# Mutating a helical minibinder against RimM

A leucine near the C-terminus stood out in the binding site on ribosome maturation factor RimM from Marinilabiliaceae, because successive turns of a binder helix gathered around its side chain. All structures and binding outcomes described here were computed predictions, not measurements.

The target sequence, possibly a single domain of the protein: MLDKSEFTYIGKLAKPHGVSGETAIRLIPEVAESEFDPTFIFLYIDNGLVPFRVSEFRYKGEDVLLVKLPLLKTEKEIRKLMNTDIYISPQEVSVPSASTNNINAFNGFKAIDINEGELGIIDSIQDISGNPLFIINGKKGELLIPVAEEFIVNIDEEKKTIELDIPEGLLDLNEE

The starting minibinder, 63 residues long: MSEEKLERLLNKYKKMLKKEGFSDEAIEYGVRMYRFFYKYVKYFPDYKFLKFIAEKYEKRKQQ

Co-folded model of the target and the binder:
Amino acid sequence: MLDKSEFTYIGKLAKPHGVSGETAIRLIPEVAESEFDPTFIFLYIDNGLVPFRVSEFRYKGEDVLLVKLPLLKTEKEIRKLMNTDIYISPQEVSVPSASTNNINAFNGFKAIDINEGELGIIDSIQDISGNPLFIINGKKGELLIPVAEEFIVNIDEEKKTIELDIPEGLLDLNEE
Amino acid sequence: MSEEKLERLLNKYKKMLKKEGFSDEAIEYGVRMYRFFYKYVKYFPDYKFLKFIAEKYEKRKQQ
């Protein structure tokens, strides 16, 4: 059975609009700005994700996606499923929503900047829609630092330290 | 992504955050943080990310 925690919620099935045979999806704000080309959508029915192939799609206004689903041919069938939660594979959105496999890998590591010295202790990595952030508990408060290869100088798993080269402006911005 | 599309998405996200009740200061902080990210890692503009940063800013200022 497909697990909805592995999929991206995009919105709800809405009233049929447009030409006959189109199914409307009212997109949540976070997704409405995305430009994605769906090939399958997943309706959450009876505690399970049910795949529906998308044969045609078009955007309407700011927050509506119109799709043709070969398995939902009539207005009556579409109306039975109104307000059903709709999911999509995270690989089909324009921003990958994949989490890191081990977001706790650096919990407790000491973060050290090559210029500013000891920053604090890494509390976690929080991955927000494929945008991972180190959350560092420092003396002046919480620091939010992108997990970027360009910033990572060295990782010492034995000593539990991570050495970073953080642009000065980013550290200053974190202290505002 | 083109710079034009990036600016359009950021402006739309700022309007959405304001509608949710975030202060102008928190919204601008989120955008500034995102632009720093974009400069170094070409991070895709994302409403959830900007909202997360704005929430952290407001929580920090309440202390």
């Amino acid at each position: 059975m497909l697990d909805k925690s592995e999929f991206t919620y995009i919105g709800k099935l809405a009233k049929p609009h447009g030409v006959s045979g189109e199914t409307a999806i009212r997109l949540i704000p976070e997704v409405a700005e995305s430009e994605f080309d769906p090939t399958f959508i997943f309706l959450y029915i009876d505690n399970g994700l049910v795949p529906f192939r998308v044969s045609e799609f078009r955007y309407k206004g700011e927050d509506v996606l119109l799709v043709k689903l070969p398995l939902l041919k009539t207005e009556k069938e579409i109306r039975k499923l109104m307000n059903t939660d709709i999911y999509i594979s995270p690989q089909e959105v324009s921003v990958p929503s994949a989490s890191t496999n081990n977001i706790n890998a650096f919990n407790g590591f000491k973060a050290i900047d090559i210029n500013e010295g000891e920053l604090g202790i890494i509390d976690s990595i929080q991955d927000i829609s494929g945008n991972p952030l180190f959350i560092i508990n420092g003396k002046k408060g919480e620091l939010l630092i992108p997990v970027a290869e360009e910033f990572i100088v060295n990782i010492d798993e034995e000593k539990k330290t991570i050495e970073l080269d953080i642009p000065e402006g980013l550290l200053d911005l974190n202290e505002e | 992504m083109s710079e034009e599309k990036l600016e359009r998405l950021l402006n739309k996200y700022k309007k959405m955050l304001k509608k949710e009740g975030f202060s102008d200061e928190a919204i601008e902080y989120g955008v500034r943080m995102y632009r720093f990210f974009y400069k170094y890692v070409k991070y895709f503009p994302d409403y959830k990310f900007l909202k997360f940063i704005a929430e952290k800013y407001e929580k920090r200022k309440q202390q």

That leucine was the target's L173, surrounded by Y29, R32, M33 and F36 from binder helix 2. Helix 3 lay across the target's I128, L133 and L144, and the binder loop joining these helices met the target between S129 and P132. In each round, a script mutated the baseline, the best design up to that point. Mutations always refer to the binder.

## Round 1: F49L

F49, in helix 3, rested against the target's I128, N131 and L133. With leucine there, predicted binding was stronger, and the variant became the baseline. L49 kept I128 and N131 but let go of L133. Elsewhere, binder M33 reached target N174 and binder V41 reached target F151, while binder R8 lost its salt bridge to target E35. A compact aliphatic side chain may have let helix 2 settle more closely.

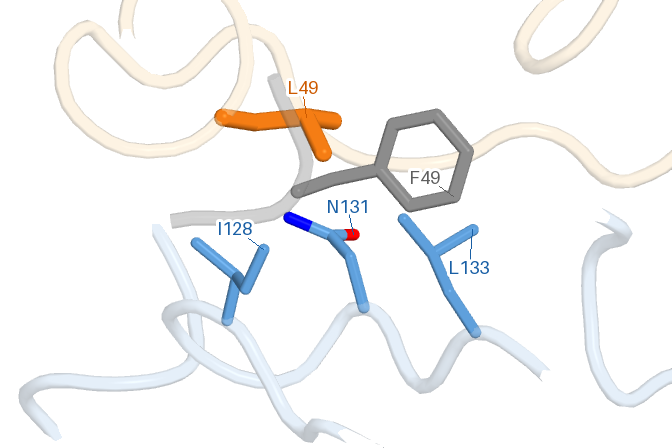
F49L, with the old side chain in gray, the new one in orange, and target residues I128, N131 and L133 in blue. Only one of the repeated predictions is pictured each time, with dashes for its possible hydrogen bonds; the text goes by what most predictions agree on, which may be fewer bonds.

## Round 2: L49H

The new leucine, lying against target I128 and N131, was next exchanged for histidine. The variant underperformed in silico, and L49 stayed. H49 regained target L133 and hydrogen-bonded to the side chain and backbone of N131, which also bonded to binder Y34. Those bonds perhaps failed to repay the cost of partly burying a polar ring.

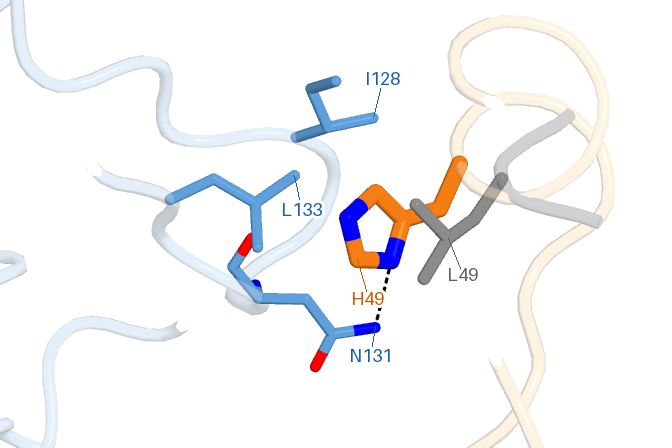
L49H beside target I128, N131 and L133.

## Round 3: K56N

Farther along helix 3, K56 leaned on target E142 and L144 and formed a salt bridge with the glutamate. Asparagine left predicted binding about the same, so the baseline kept its lysine. N56 hydrogen-bonded to E142 and still touched L144, while binder K59 took over the salt bridge, which may have offset the loss.

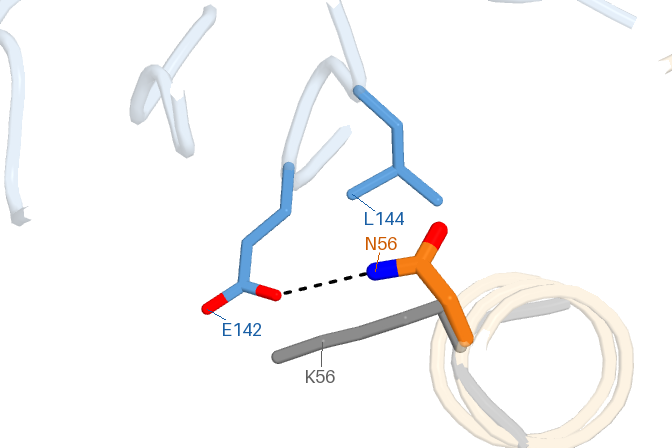
K56N near target E142 and L144, with the old binder superposed on the new pose.

## Round 4: P45N/K61R

P45, in the binder loop, had no consistent target contact, whereas K61, late in helix 3, hydrogen-bonded to the backbone of target E176. The modelled interface deteriorated sharply, and both mutations were dropped. Neither N45 nor R61 found a lasting partner. The lost bond, a looser loop or both could have been responsible.

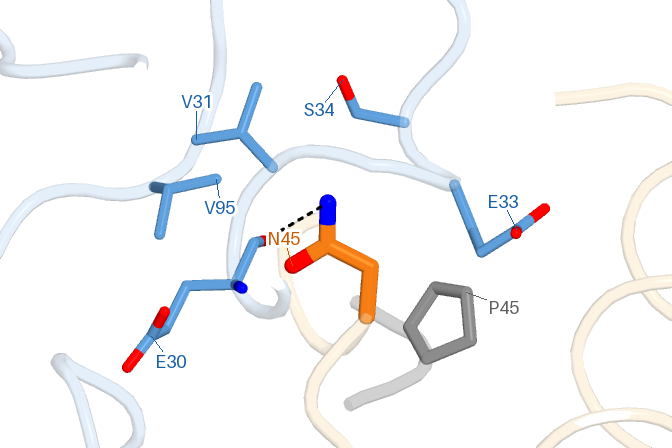
P45N with target E30, V31, E33, S34 and V95, the old binder overlaid on the new pose.

## Round 5: P45I

The same proline, without a regular partner on the target, was now mutated alone. The result was a far poorer predicted binder, and P45 remained. Isoleucine made no stable contact either, so contacts did not explain the drop. Proline restricts backbone rotation, and a role in shaping the loop would fit both this round and the previous one.

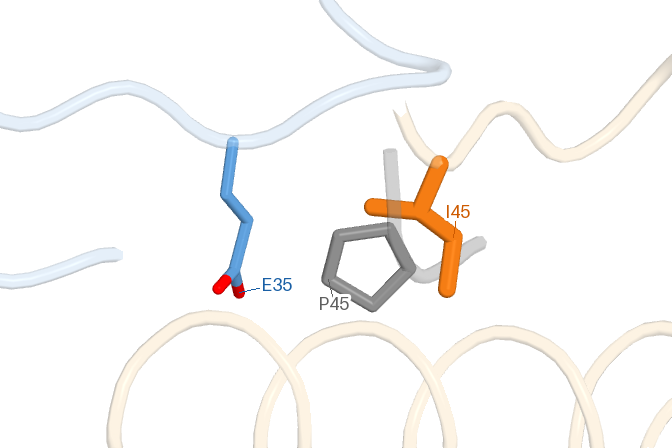
P45I shown with target E35.

## Round 6: D46L

The next loop residue, D46, hydrogen-bonded to target S129. Predicted binding was much weaker with leucine, which was discarded. L46 only grazed target I128, S129 and N131. Its side chain could not hydrogen-bond, so the loop probably lost a polar anchor and gained little packing in return.

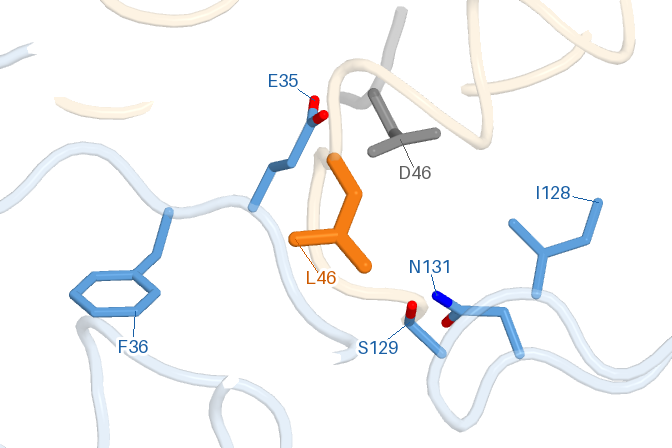
D46L among target E35, F36, I128, S129 and N131.

## Round 7: I53L

I53, in helix 3, sat against target L144. Its isomer leucine underperformed in silico and was not kept. L53 scarcely reached L144, and binder F52 lost target I135, although binder M33 picked up target L170. Since hydrophobicity hardly changed, the position of the side-chain branch seemed to matter.

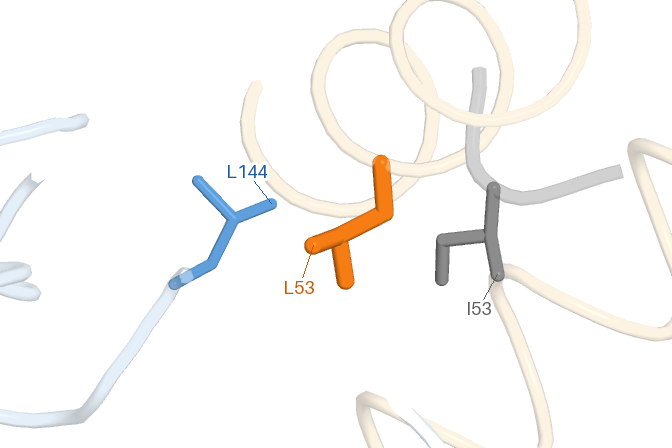
I53L next to target L144.

## Round 8: F37M/L49K

F37, in helix 2, covered target L133, P146 and L170, while L49 touched target I128 and N131. The double mutant was a much poorer predicted binder, and the baseline stood. The variant could not be placed reliably on the target, leaving no new contacts to interpret. Removing a central ring or putting a charge beside hydrophobic residues could each have done harm, but the effects were not separated.

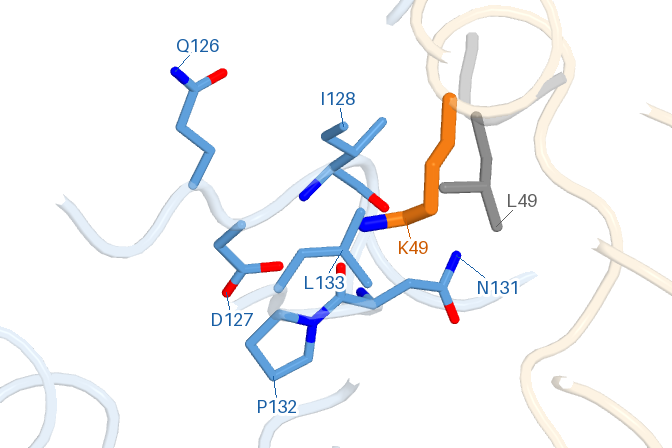
L49K with target Q126, D127, I128, N131, P132 and L133, the variant superposed on the earlier design's pose.

## Round 9: F44R

In the baseline, loop residue F44 hydrogen-bonded through its backbone to target N131. The arginine variant outperformed it in silico and was carried forward. R44 merely brushed target S94 and N131, so the contacts offered no clear explanation. A positive charge may have suited the neighbourhood of target E33 and E35, though no salt bridge appeared.

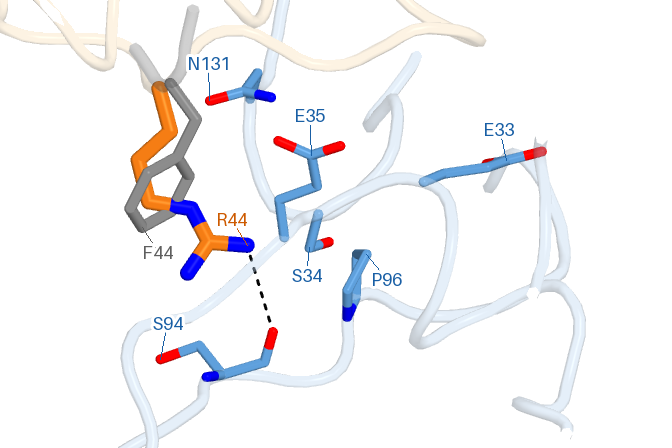
F44R amid target E33, S34, E35, S94, P96 and N131.

## Round 10: M33L/K48Y

M33, in helix 2, lay against target L173 and N174, while K48, in helix 3, made only glancing contact with target E33, I128 and S129. The modelled interface improved, and both mutations entered the baseline. L33 spanned target L144 and L173, and Y48 spread over target E30, E33, P96 and A98. Leucine plausibly tightened the hydrophobic centre while tyrosine widened the rim, but this round could not divide the credit.

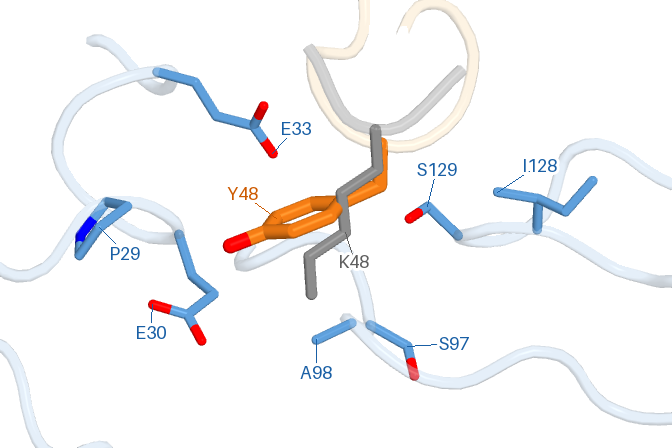
K48Y with target P29, E30, E33, S97, A98, I128 and S129.

## Round 11: Y57R

Y57, in helix 3, had no persistent contact with the target. Arginine performed about equally in silico and was not adopted. R57 hydrogen-bonded to the backbone of target E176, while binder R60 gave up that partner and bonded to the backbone of target K140. This looked like a reshuffling of peripheral bonds without net benefit.

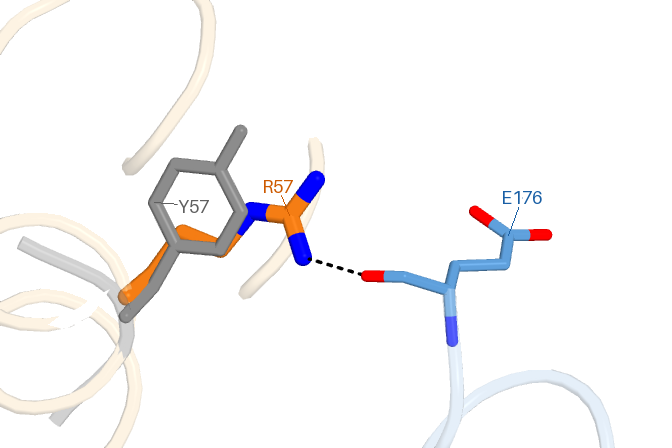
Y57R alongside target E176.

## Round 12: L33Q

L33, bridging target L144 and L173, was changed to glutamine. Predicted binding became far weaker, so leucine was retained. No trustworthy binding arrangement emerged for the variant. Methionine and leucine had both been accommodated here, suggesting that a polar amide was costly to bury between the target's leucines.

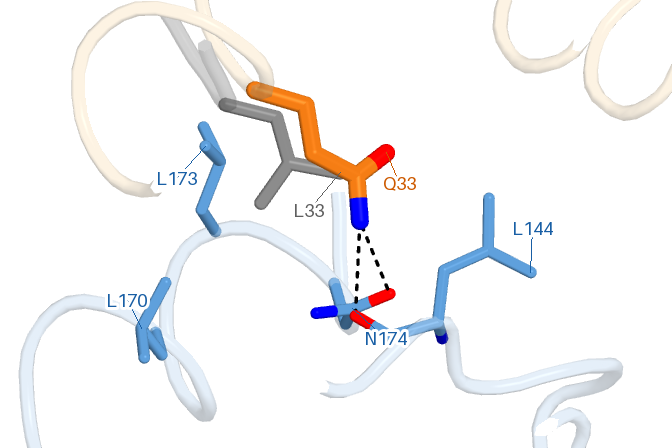
L33Q with target L144, L170, L173 and N174.

## Round 13: Y43N

Y43, in the loop, nestled against target N131, P132 and P146 and hydrogen-bonded to the backbones of P132 and V147. With asparagine, the modelled interface deteriorated severely, and the mutation was rejected. N43 bonded only to the backbone of target G130. Binder F37 traded target L170 for N131 and P132, binder V41 lost target P146, and binder Y29 lost its bond to target L173. The long tyrosine apparently helped hold helix 2 in place.

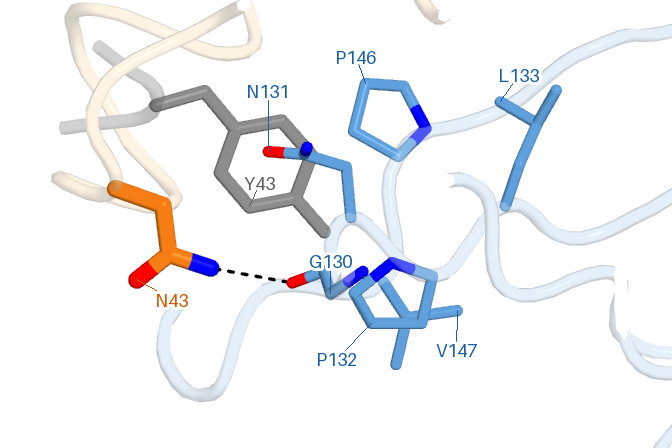
Y43N among target G130, N131, P132, L133, P146 and V147.

## Round 14: Y48I

Y48 covered target E30, E33, P96 and A98. Isoleucine made a poorer predicted binder, and tyrosine stayed. I48 touched target I128 instead, and binder K12 lost its hydrogen bond to the backbone of target A32. Neither isoleucine nor the original lysine engaged the whole patch, which suggested that the broad ring contributed in its own right.

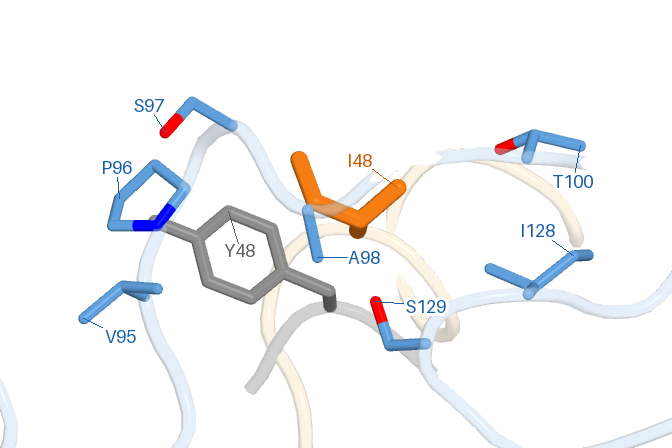
Y48I with target V95, P96, S97, A98, T100, I128 and S129.

## Round 15: R8N/K12N

In helix 1 of this baseline, R8 again formed a salt bridge with target E35, and K12 bonded to the backbone of target A32. The asparagine pair underperformed by a wide margin in silico and was set aside. N8 had no enduring contact, and N12 rested on target P29. Shorter, neutral side chains probably served this acidic edge less well, though neither mutation was tested alone.

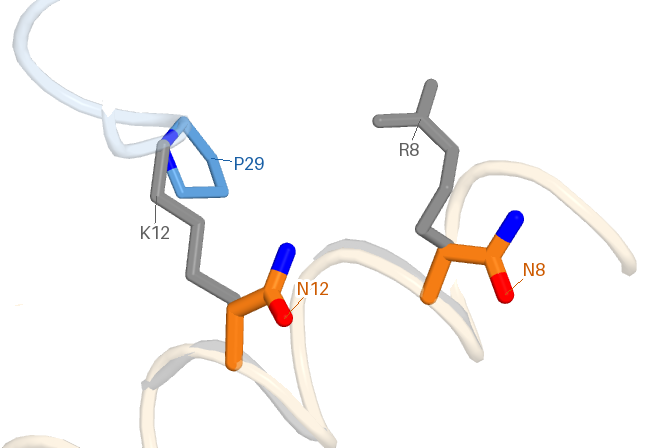
R8N/K12N with target P29, the old binder overlaid on the new pose.

## Round 16: Y40E

Y40, late in helix 2, lay on target F151 and P167. Predicted binding was essentially unchanged with glutamate, and the baseline kept Y40. E40 retained both partners, perhaps because its methylene groups supplied enough surface. Meanwhile, binder M1 touched target E35, and binder R8 exchanged its salt bridge for contact with target Y59.

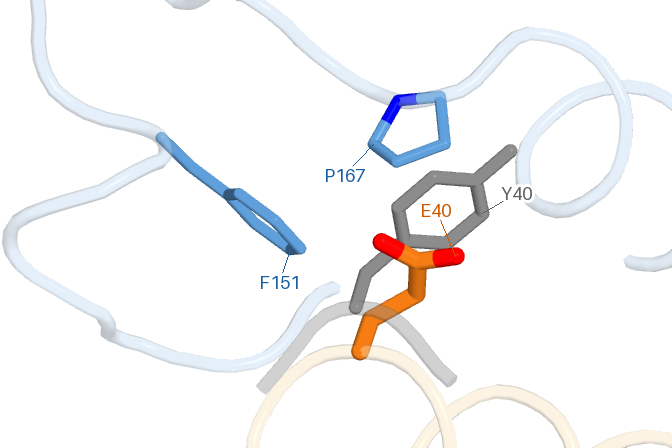
Y40E beside target F151 and P167.

## Round 17: K12R/Y43Q

K12 bonded to the backbone of target A32, while Y43 lay against target N131, P132 and P146 and bonded to the backbones of P132 and V147. The double mutant was a far poorer predicted binder and was not kept. R12 preserved its bond, but Q43 only touched target N131 and bonded to the G130 backbone. Binder Y29, F37 and V41 changed contacts just as with Y43N. That resemblance pointed to the missing tyrosine, without excluding an effect of K12R.

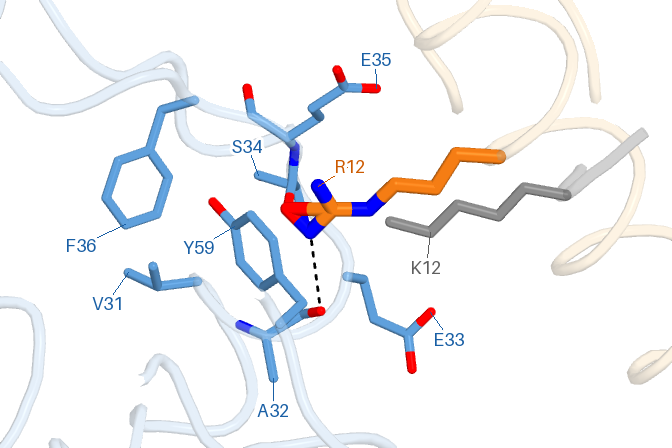
K12R with target V31, A32, E33, S34, E35, F36 and Y59.

## The final design: M33L/F44R/K48Y/L49L

The best design was the baseline established in round 10. Its predicted binding was far stronger than that of the starting design, and its interface was modelled with confidence.

Its sequence: MSEEKLERLLNKYKKMLKKEGFSDEAIEYGVRLYRFFYKYVKYRPDYYLLKFIAEKYEKRKQQ

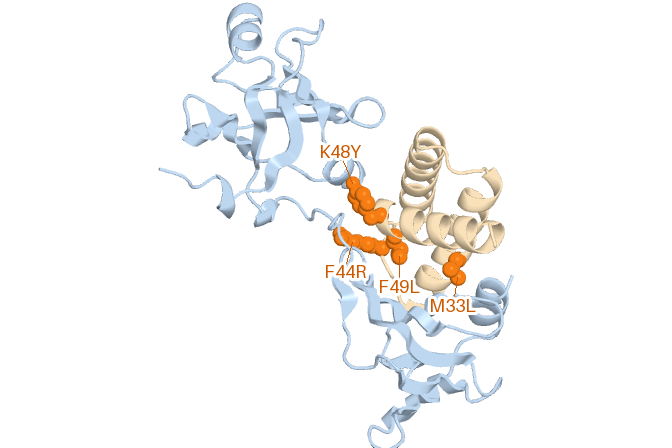
The whole final complex, with the target in pale blue, the binder in pale orange, and side chains that differ from the start as orange spheres.

## What the predictions favored

The predictions favored a hydrophobic centre, with binder L33, F36 and F37 covering the target surface formed by L133, L144, P146, L170 and L173, and binder F52 and I53 adjoining at L144. Position 33 suited a nonpolar side chain, position 53 preferred isoleucine to leucine, and position 49 did best with leucine. In the binder loop, the models favored Y43 for packing and backbone hydrogen bonds, D46 for its bond to target S129, P45 probably for shape, and arginine over phenylalanine at 44. At the rim, they favored the ring of Y48 and the long, basic pair R8 and K12.

Binder positions 40, 56 and 57 tolerated the substitutions tried. The predictions argued against polar groups at 33 or 49, shortening Y43, and replacing P45 or D46. Extra hydrogen bonds alone did not ensure stronger predicted binding.